# Mutating a minibinder against a PII-like protein

The target is a nitrogen regulatory protein PII-like protein from Gammaproteobacteria.

Target sequence: MKEIKAYIRAHRTDAVIDALTALPDLPAIAVVPLKEIAHGVDGGRLRTVDMVKLEIDVADAQVEPVVDALLAAARTGAGHPGDGKIQISDVAASVDIASGRRV

Starting binder sequence: NSMTDEEKLALAEELLPRHEAALKDPADDDAEDAAKGNIQFLKRLIRYLKTGKGKVVFPEARLASAERSAEEAEESLARRRAARGGAPAQ

Predicted starting complex, target first:
């Protein structure tokens, strides 16, 4: 099992959610609005950028389709600095709170 | 930060034409994409609040972001027009 974390521009949120909900066997998506502190495009003053974090737990076979959907929907135009990032990590264990079942 | 549905609708209806105006003369591709994304969100929110149809994700944070983005676009446009001698929009 993998966890996918995606950081995207806030104004891309609807397009990304649409793309993900169109996938078969969609896992639950956690959505968190946030502000990112980053240097501007020219390396100048620190800026606050409105971003959204998505957290998605997927089976290993689902990683590539989900990442492809995220990339296609999250890019602004042909892609710009600050469009965000996708991080993929292993999940060692998952426990369902309602049942206590471990996977 | 709790807004009523009436307050959300009023703000969304105020912001939509501001983003539509920003789309007519964006500063760059990034600004154009931002205006398009905000227009999409605002139209969906307005439809949802009026009809109950569709889906909307955390509308208060998205509205606050759309408002800041409109202000930034308007400030950018004013600066660009001042640099060009202030020709009025078409």
């Amino acid at each position: 099992m993998k966890e996918i974390k995606a950081y995207i521009r806030a104004h891309r949120t609807d397009a990304v959610i649409d793309a993900l909900t169109a996938l078969p066997d969609l896992p639950a998506i956690a959505v968190v609005p946030l502000k990112e502190i980053a240097h501007g495009v020219d390396g100048g003053r620190l800026r606050t950028v409105d971003m959204v974090k998505l957290e998605i737990d997927v089976a290993d076979a689902q990683v590539e389709p989900v990442v492809d959907a995220l990339l296609a929907a999250a890019r602004t135009g042909a892609g710009h600095p600050g469009d965000g990032k996708i991080q993929i990590s292993d999940v060692a264990a998952s426990v369902d709170i309602a049942s206590g079942r471990r996977v | 930060n709790s807004m009523t549905d009436e307050e959300k609708l009023a703000l969304a209806e105020e912001l939509l034409p501001r983003h539509e105006a920003a789309l007519k003369d964006p500063a760059d591709d990034d600004a154009e994409d931002a205006a398009k994304g905000n227009i999409q969100f605002l139209k969906r929110l307005i439809r949802y609040l009026k009809t109950g149809k569709g889906k909307v994700v955390f509308p208060e944070a998205r509205l606050a972001s759309a408002e800041r983005s409109a202000e930034e676009a308007e400030e950018s446009l004013a600066r660009r027009r001042a640099a060009r001698g202030g020709a009025p929009a078409q």

All structures and binding effects described here are computed predictions rather than measurements.

Step 1. Problem: The binder's R62, in helix 3, forms a salt bridge with target D14 and a hydrogen bond to the backbone of target A10. Rank R to N at position 62 against the starting template: which binds more strongly? Solution: The template, by prediction, so it stays. The variant cannot be placed reliably, but a short, neutral asparagine probably cannot replace arginine's reach and charge.

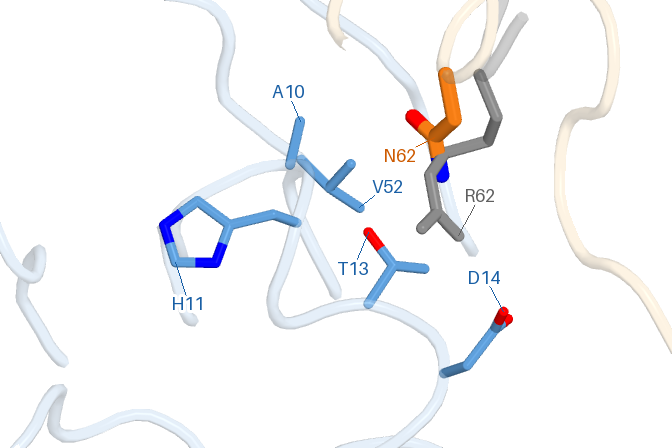
R to N at position 62 near target A10 and D14, with the old side chain gray, the new one orange and target residues blue. Dashes in these pictures mark polar contacts in a single prediction; some don't hold up in repeat predictions, and the text doesn't count them.

Step 2. Problem: The binder's G37, in helix 2, only grazes target H11. Would G to Q at position 37 give a better binder? Solution: No, it is predicted to give a worse one. Glutamine rests against target H11 and R12, so the added contact does not explain the loss, though crowding is possible.

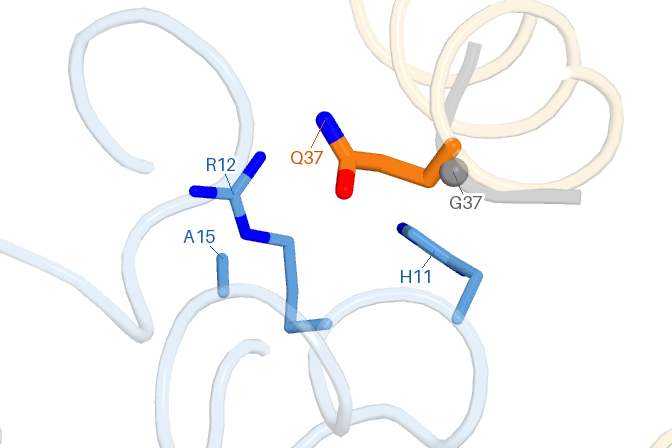
G to Q at position 37, with target H11, R12 and A15.

Step 3. Problem: In helix 2, the binder's D33 makes a salt bridge to R12, a hydrogen bond to H11 and contact with T76 on the target. What is the expected affinity change for D to P at position 33? Solution: A predicted decrease. Proline keeps only T76, although binder D30 gains contact with target H80. Losing the polar bonds probably hurts, and proline may also strain the helix.

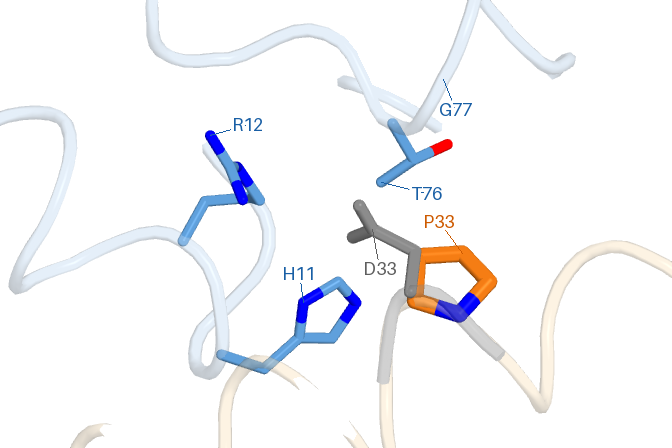
D to P at position 33, with target H11, R12 and T76.

Step 4. Problem: The binder's D30, in helix 2, forms a salt bridge with target R9. Is binding lost with D to E at position 30? Solution: No, predicted binding is gained, and this becomes the template. E30 keeps the bridge and reaches target H80, to which binder D29 now hydrogen-bonds. The extra reach seems to outweigh a nearby like charge, target D83, and the loss of binder D33's bond to target H11.

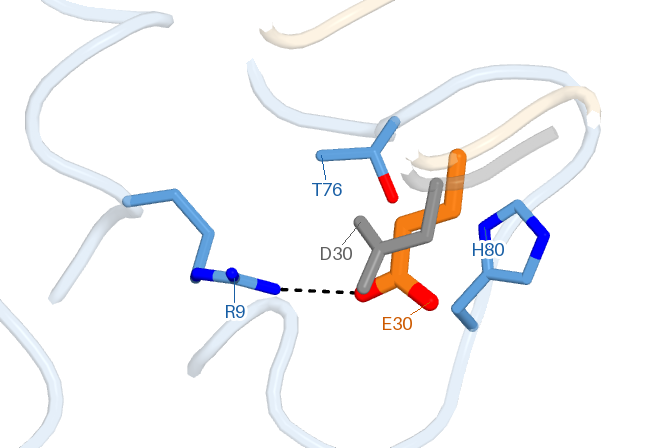
D to E at position 30, with target R9, T76 and H80.

Step 5. Problem: In the template's loop, K55 has no stable partner, while F58 lies against target V31 and P33. Are K to R at position 55 and F to W at position 58 together a gain, a loss or a wash? Solution: A predicted gain, and both enter the template. R55 touches target I17 and forms a salt bridge with target D18. W58 keeps the packing and hydrogen-bonds to the V31 backbone, while binder D33 gains hydrogen bonds to target H11 and the backbone of target G77. Either mutation, or both, could be responsible.

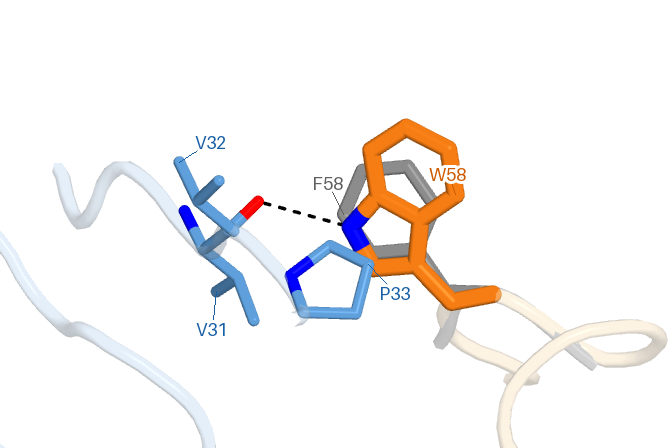
F to W at position 58, with target V31, V32 and P33.

Step 6. Problem: The binder's D33 engages target H11, R12, T76 and G77, and its loop residue V57 touches target V31. What is the verdict on D to Y at position 33 with V to K at position 57? Solution: Strongly detrimental to predicted binding. No dependable bound structure emerges. Replacing an acid with a bulky ring and putting a charge at a nonpolar contact could each contribute.

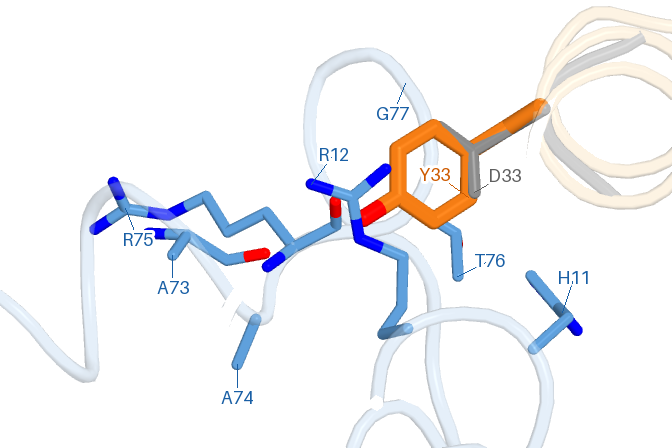
D to Y at position 33, overlaid on the template's pose, with target H11, R12, T76 and G77.

Step 7. Problem: The binder's D33 pairs its charge with target R12, alongside target H11, T76 and G77. Which binds more strongly, D to Q at position 33 or the template? Solution: The template is predicted to. Glutamine touches T76 and G77 without the salt bridge or hydrogen bonds, and binder R55 leaves target I17. Polarity alone seems a poor substitute for a short acid.

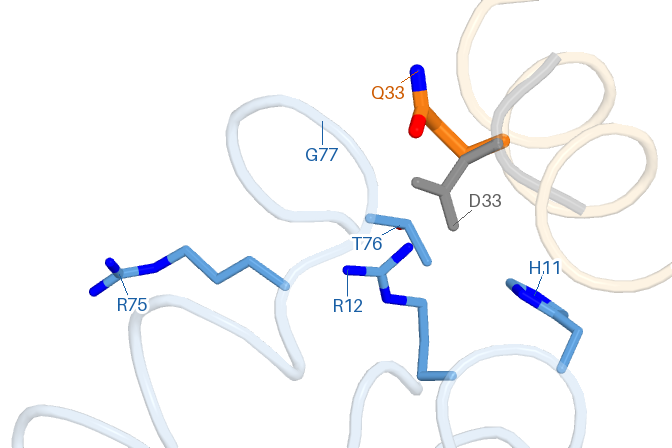
D to Q at position 33, with target H11, R12, T76 and G77.

Step 8. Problem: The binder's D33 and R62 form salt bridges with target R12 and D14, respectively. Would D to Q at position 33 plus R to H at position 62 give a better binder? Solution: No, a far worse one is expected. Q33 again touches target T76 and G77, H62 meets target T13, and both bridges disappear. The drop exceeds that in step 7, suggesting that the histidine adds its own cost.

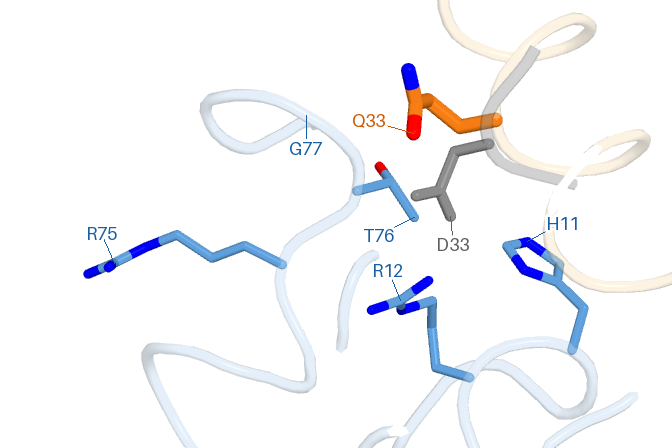
D to Q at position 33 in the double mutant, with target H11, R12, T76 and G77.

Step 9. Problem: In helix 2, binder D29 hydrogen-bonds to target H80, while binder R44 touches target D14 and forms a salt bridge with target D18. How should affinity change with D to Y at position 29 and R to H at position 44? Solution: A large decrease is predicted. The variant's placement is uncertain. Losing either polar link could matter, and their effects cannot be separated.

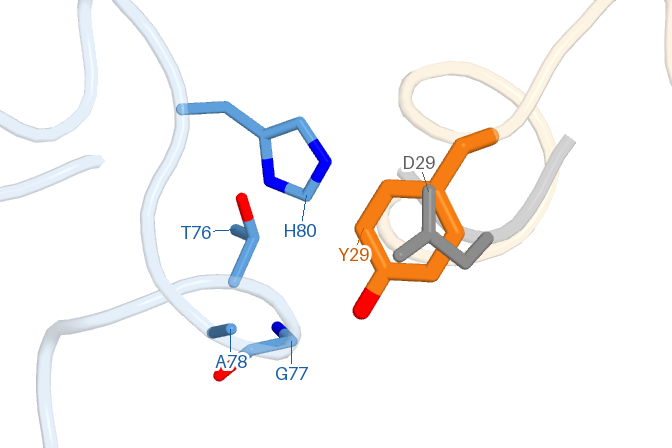
D to Y at position 29, with target G77, A78 and H80.

Step 10. Problem: The binder's R62 links target A10 and D14. Is binding lost with R to A at position 62? Solution: Yes, predicted binding declines sharply. Alanine makes no lasting contact with the target. As with asparagine and histidine, the likely cause is the absence of a long, positive side chain.

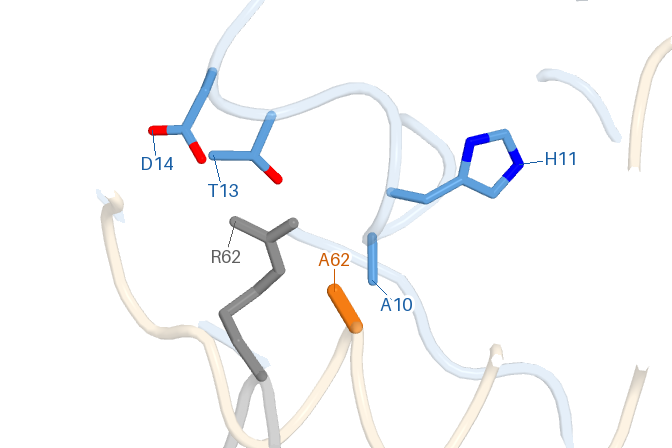
R to A at position 62, with target A10, T13 and D14.

Step 11. Problem: The binder's F41, in helix 2, just brushes target D14. Is F to D at position 41 a gain, a loss or a wash? Solution: A large predicted loss. With no trustworthy pose, the contacts leave this unexplained. The new acid might repel D14, or the ring might support the binder's own fold.

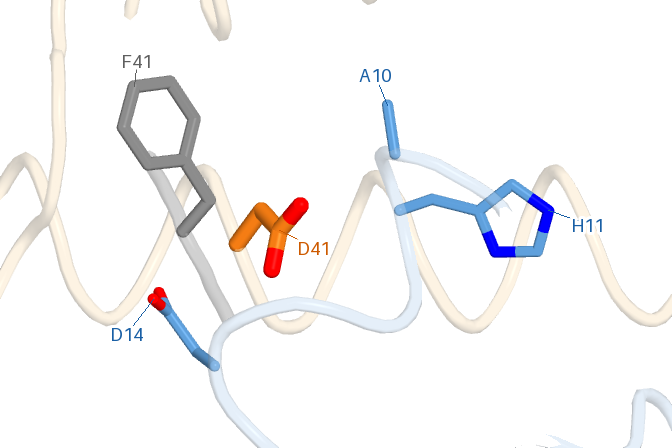
F to D at position 41, with target A10, H11 and D14.

Step 12. Problem: The binder's A34, in helix 2, sits against target H11. What is the verdict on A to I at position 34? Solution: Beneficial in the prediction, so it joins the template. Isoleucine still meets H11, perhaps covering its ring more fully. Binder E30 gains target T76 and is no longer close to target D83. Binder D33 trades its hydrogen bond to target G77 for packing, and binder R55 loses target I17.

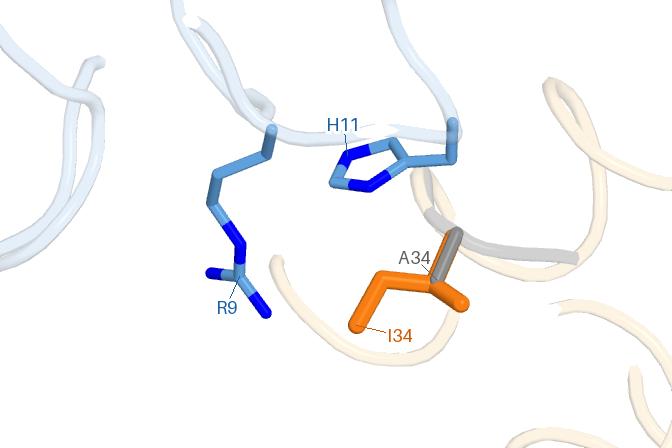
A to I at position 34, with target R9 and H11.

Step 13. Problem: The binder's E30 forms a salt bridge with target R9 and touches target T76 and H80. Which binds more strongly, E to Y at position 30 or the template? Solution: The template, by a wide predicted margin. Tyrosine keeps all three partners but offers R9 only a hydrogen bond, which suggests that the negative charge matters.

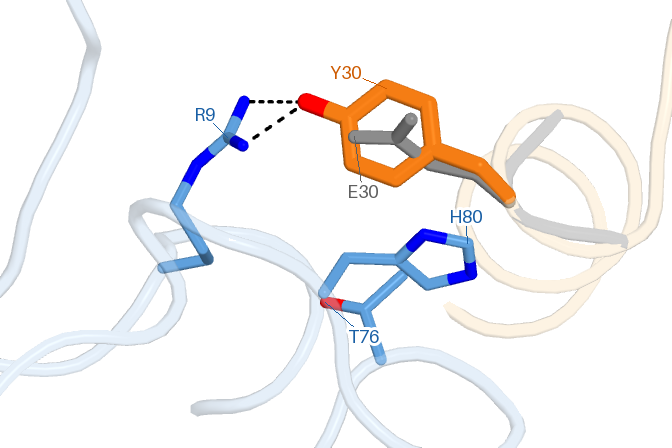
E to Y at position 30, with target R9, T76 and H80.

Step 14. Problem: The binder's S65, in helix 3, nestles against target D50 and hydrogen-bonds to it. Would S to K at position 65 give a better binder? Solution: No, a much worse one is predicted. The complex cannot be modelled with confidence. Although its charge complements D50, lysine may be too long for the space serine fills.

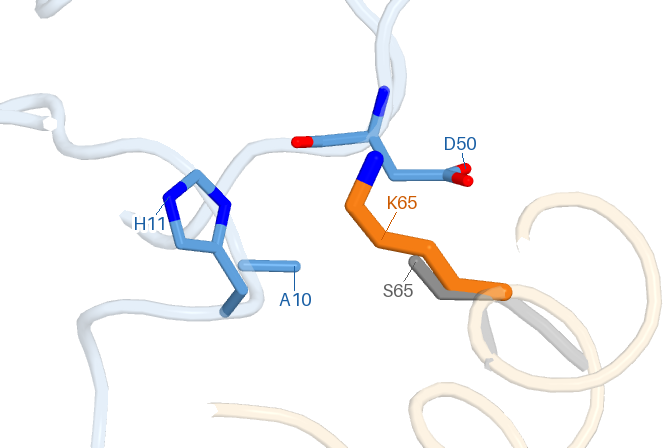
S to K at position 65, overlaid on the template's pose, with target A10, H11 and D50.

Step 15. Problem: The binder's D33 bonds with target H11 and R12 and rests on target T76 and G77. What affinity change is expected for D to V at position 33? Solution: A large computed decrease. The new contacts are uncertain, but valine lacks the acid, like the other replacements here, and its branched shape may suit the helix poorly.

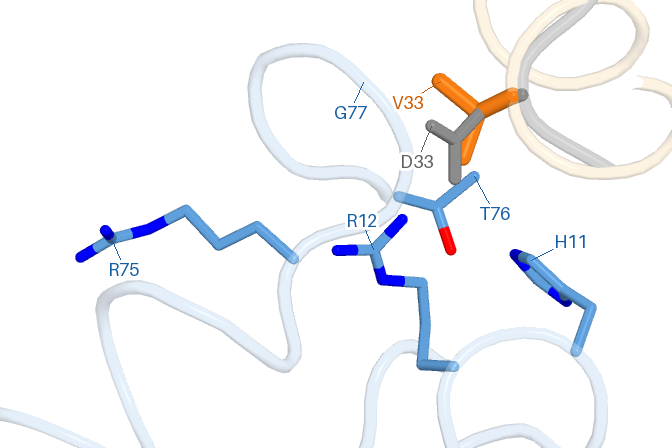
D to V at position 33, overlaid on the template's pose, with target H11, R12, T76 and G77.

Step 16. Problem: The binder's W58 covers target V31 and P33 and hydrogen-bonds to the V31 backbone. Is binding lost with W to L at position 58? Solution: No, predicted binding improves, and the mutation is kept. Leucine gives up the hydrogen bond, retains the packing and adds target V52, while binder V57 shifts from target V31 to T13. Fitting this nonpolar patch seems to count for more than size.

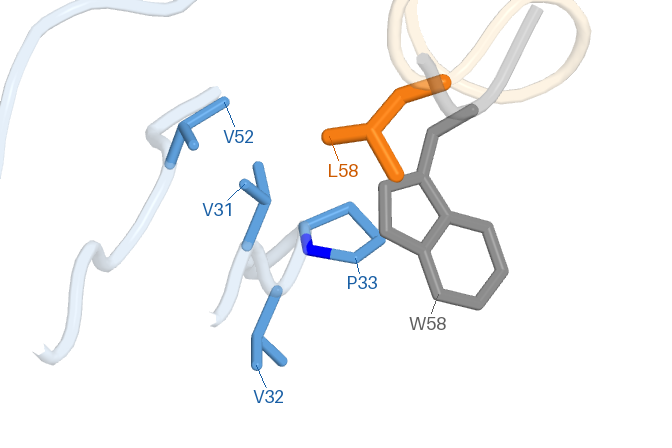
W to L at position 58, with target V31, P33 and V52.

The best design carries E30, I34, R55 and L58, and is predicted to bind far better than the starting binder, through a confidently modelled interface.

Final binder sequence: NSMTDEEKLALAEELLPRHEAALKDPADDEAEDIAKGNIQFLKRLIRYLKTGKGRVVLPEARLASAERSAEEAEESLARRRAARGGAPAQ

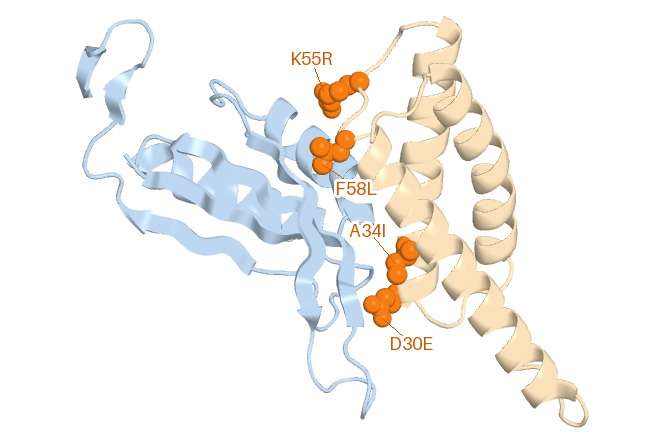
The final complex, with the target pale blue, the binder pale orange and side chains that differ from the start as orange spheres.

The predictions favor a binder that matches the target's charges at the right reach: glutamate at position 30 for target R9, aspartate at 33 for target R12 and H11, and arginine at 62 for target D14 and the A10 backbone. Arginines at 44 and 55 pair with target D18, although neither position is mutated alone. The predictions also favor isoleucine at 34 against target H11, leucine at 58 on target V31, P33 and V52, and a small serine at 65 beside target D50. They disfavor removing the binder's charges at 30, 33 or 62, even when some packing survives, as well as placing glutamine at 37, aspartate at 41 or lysine at 65.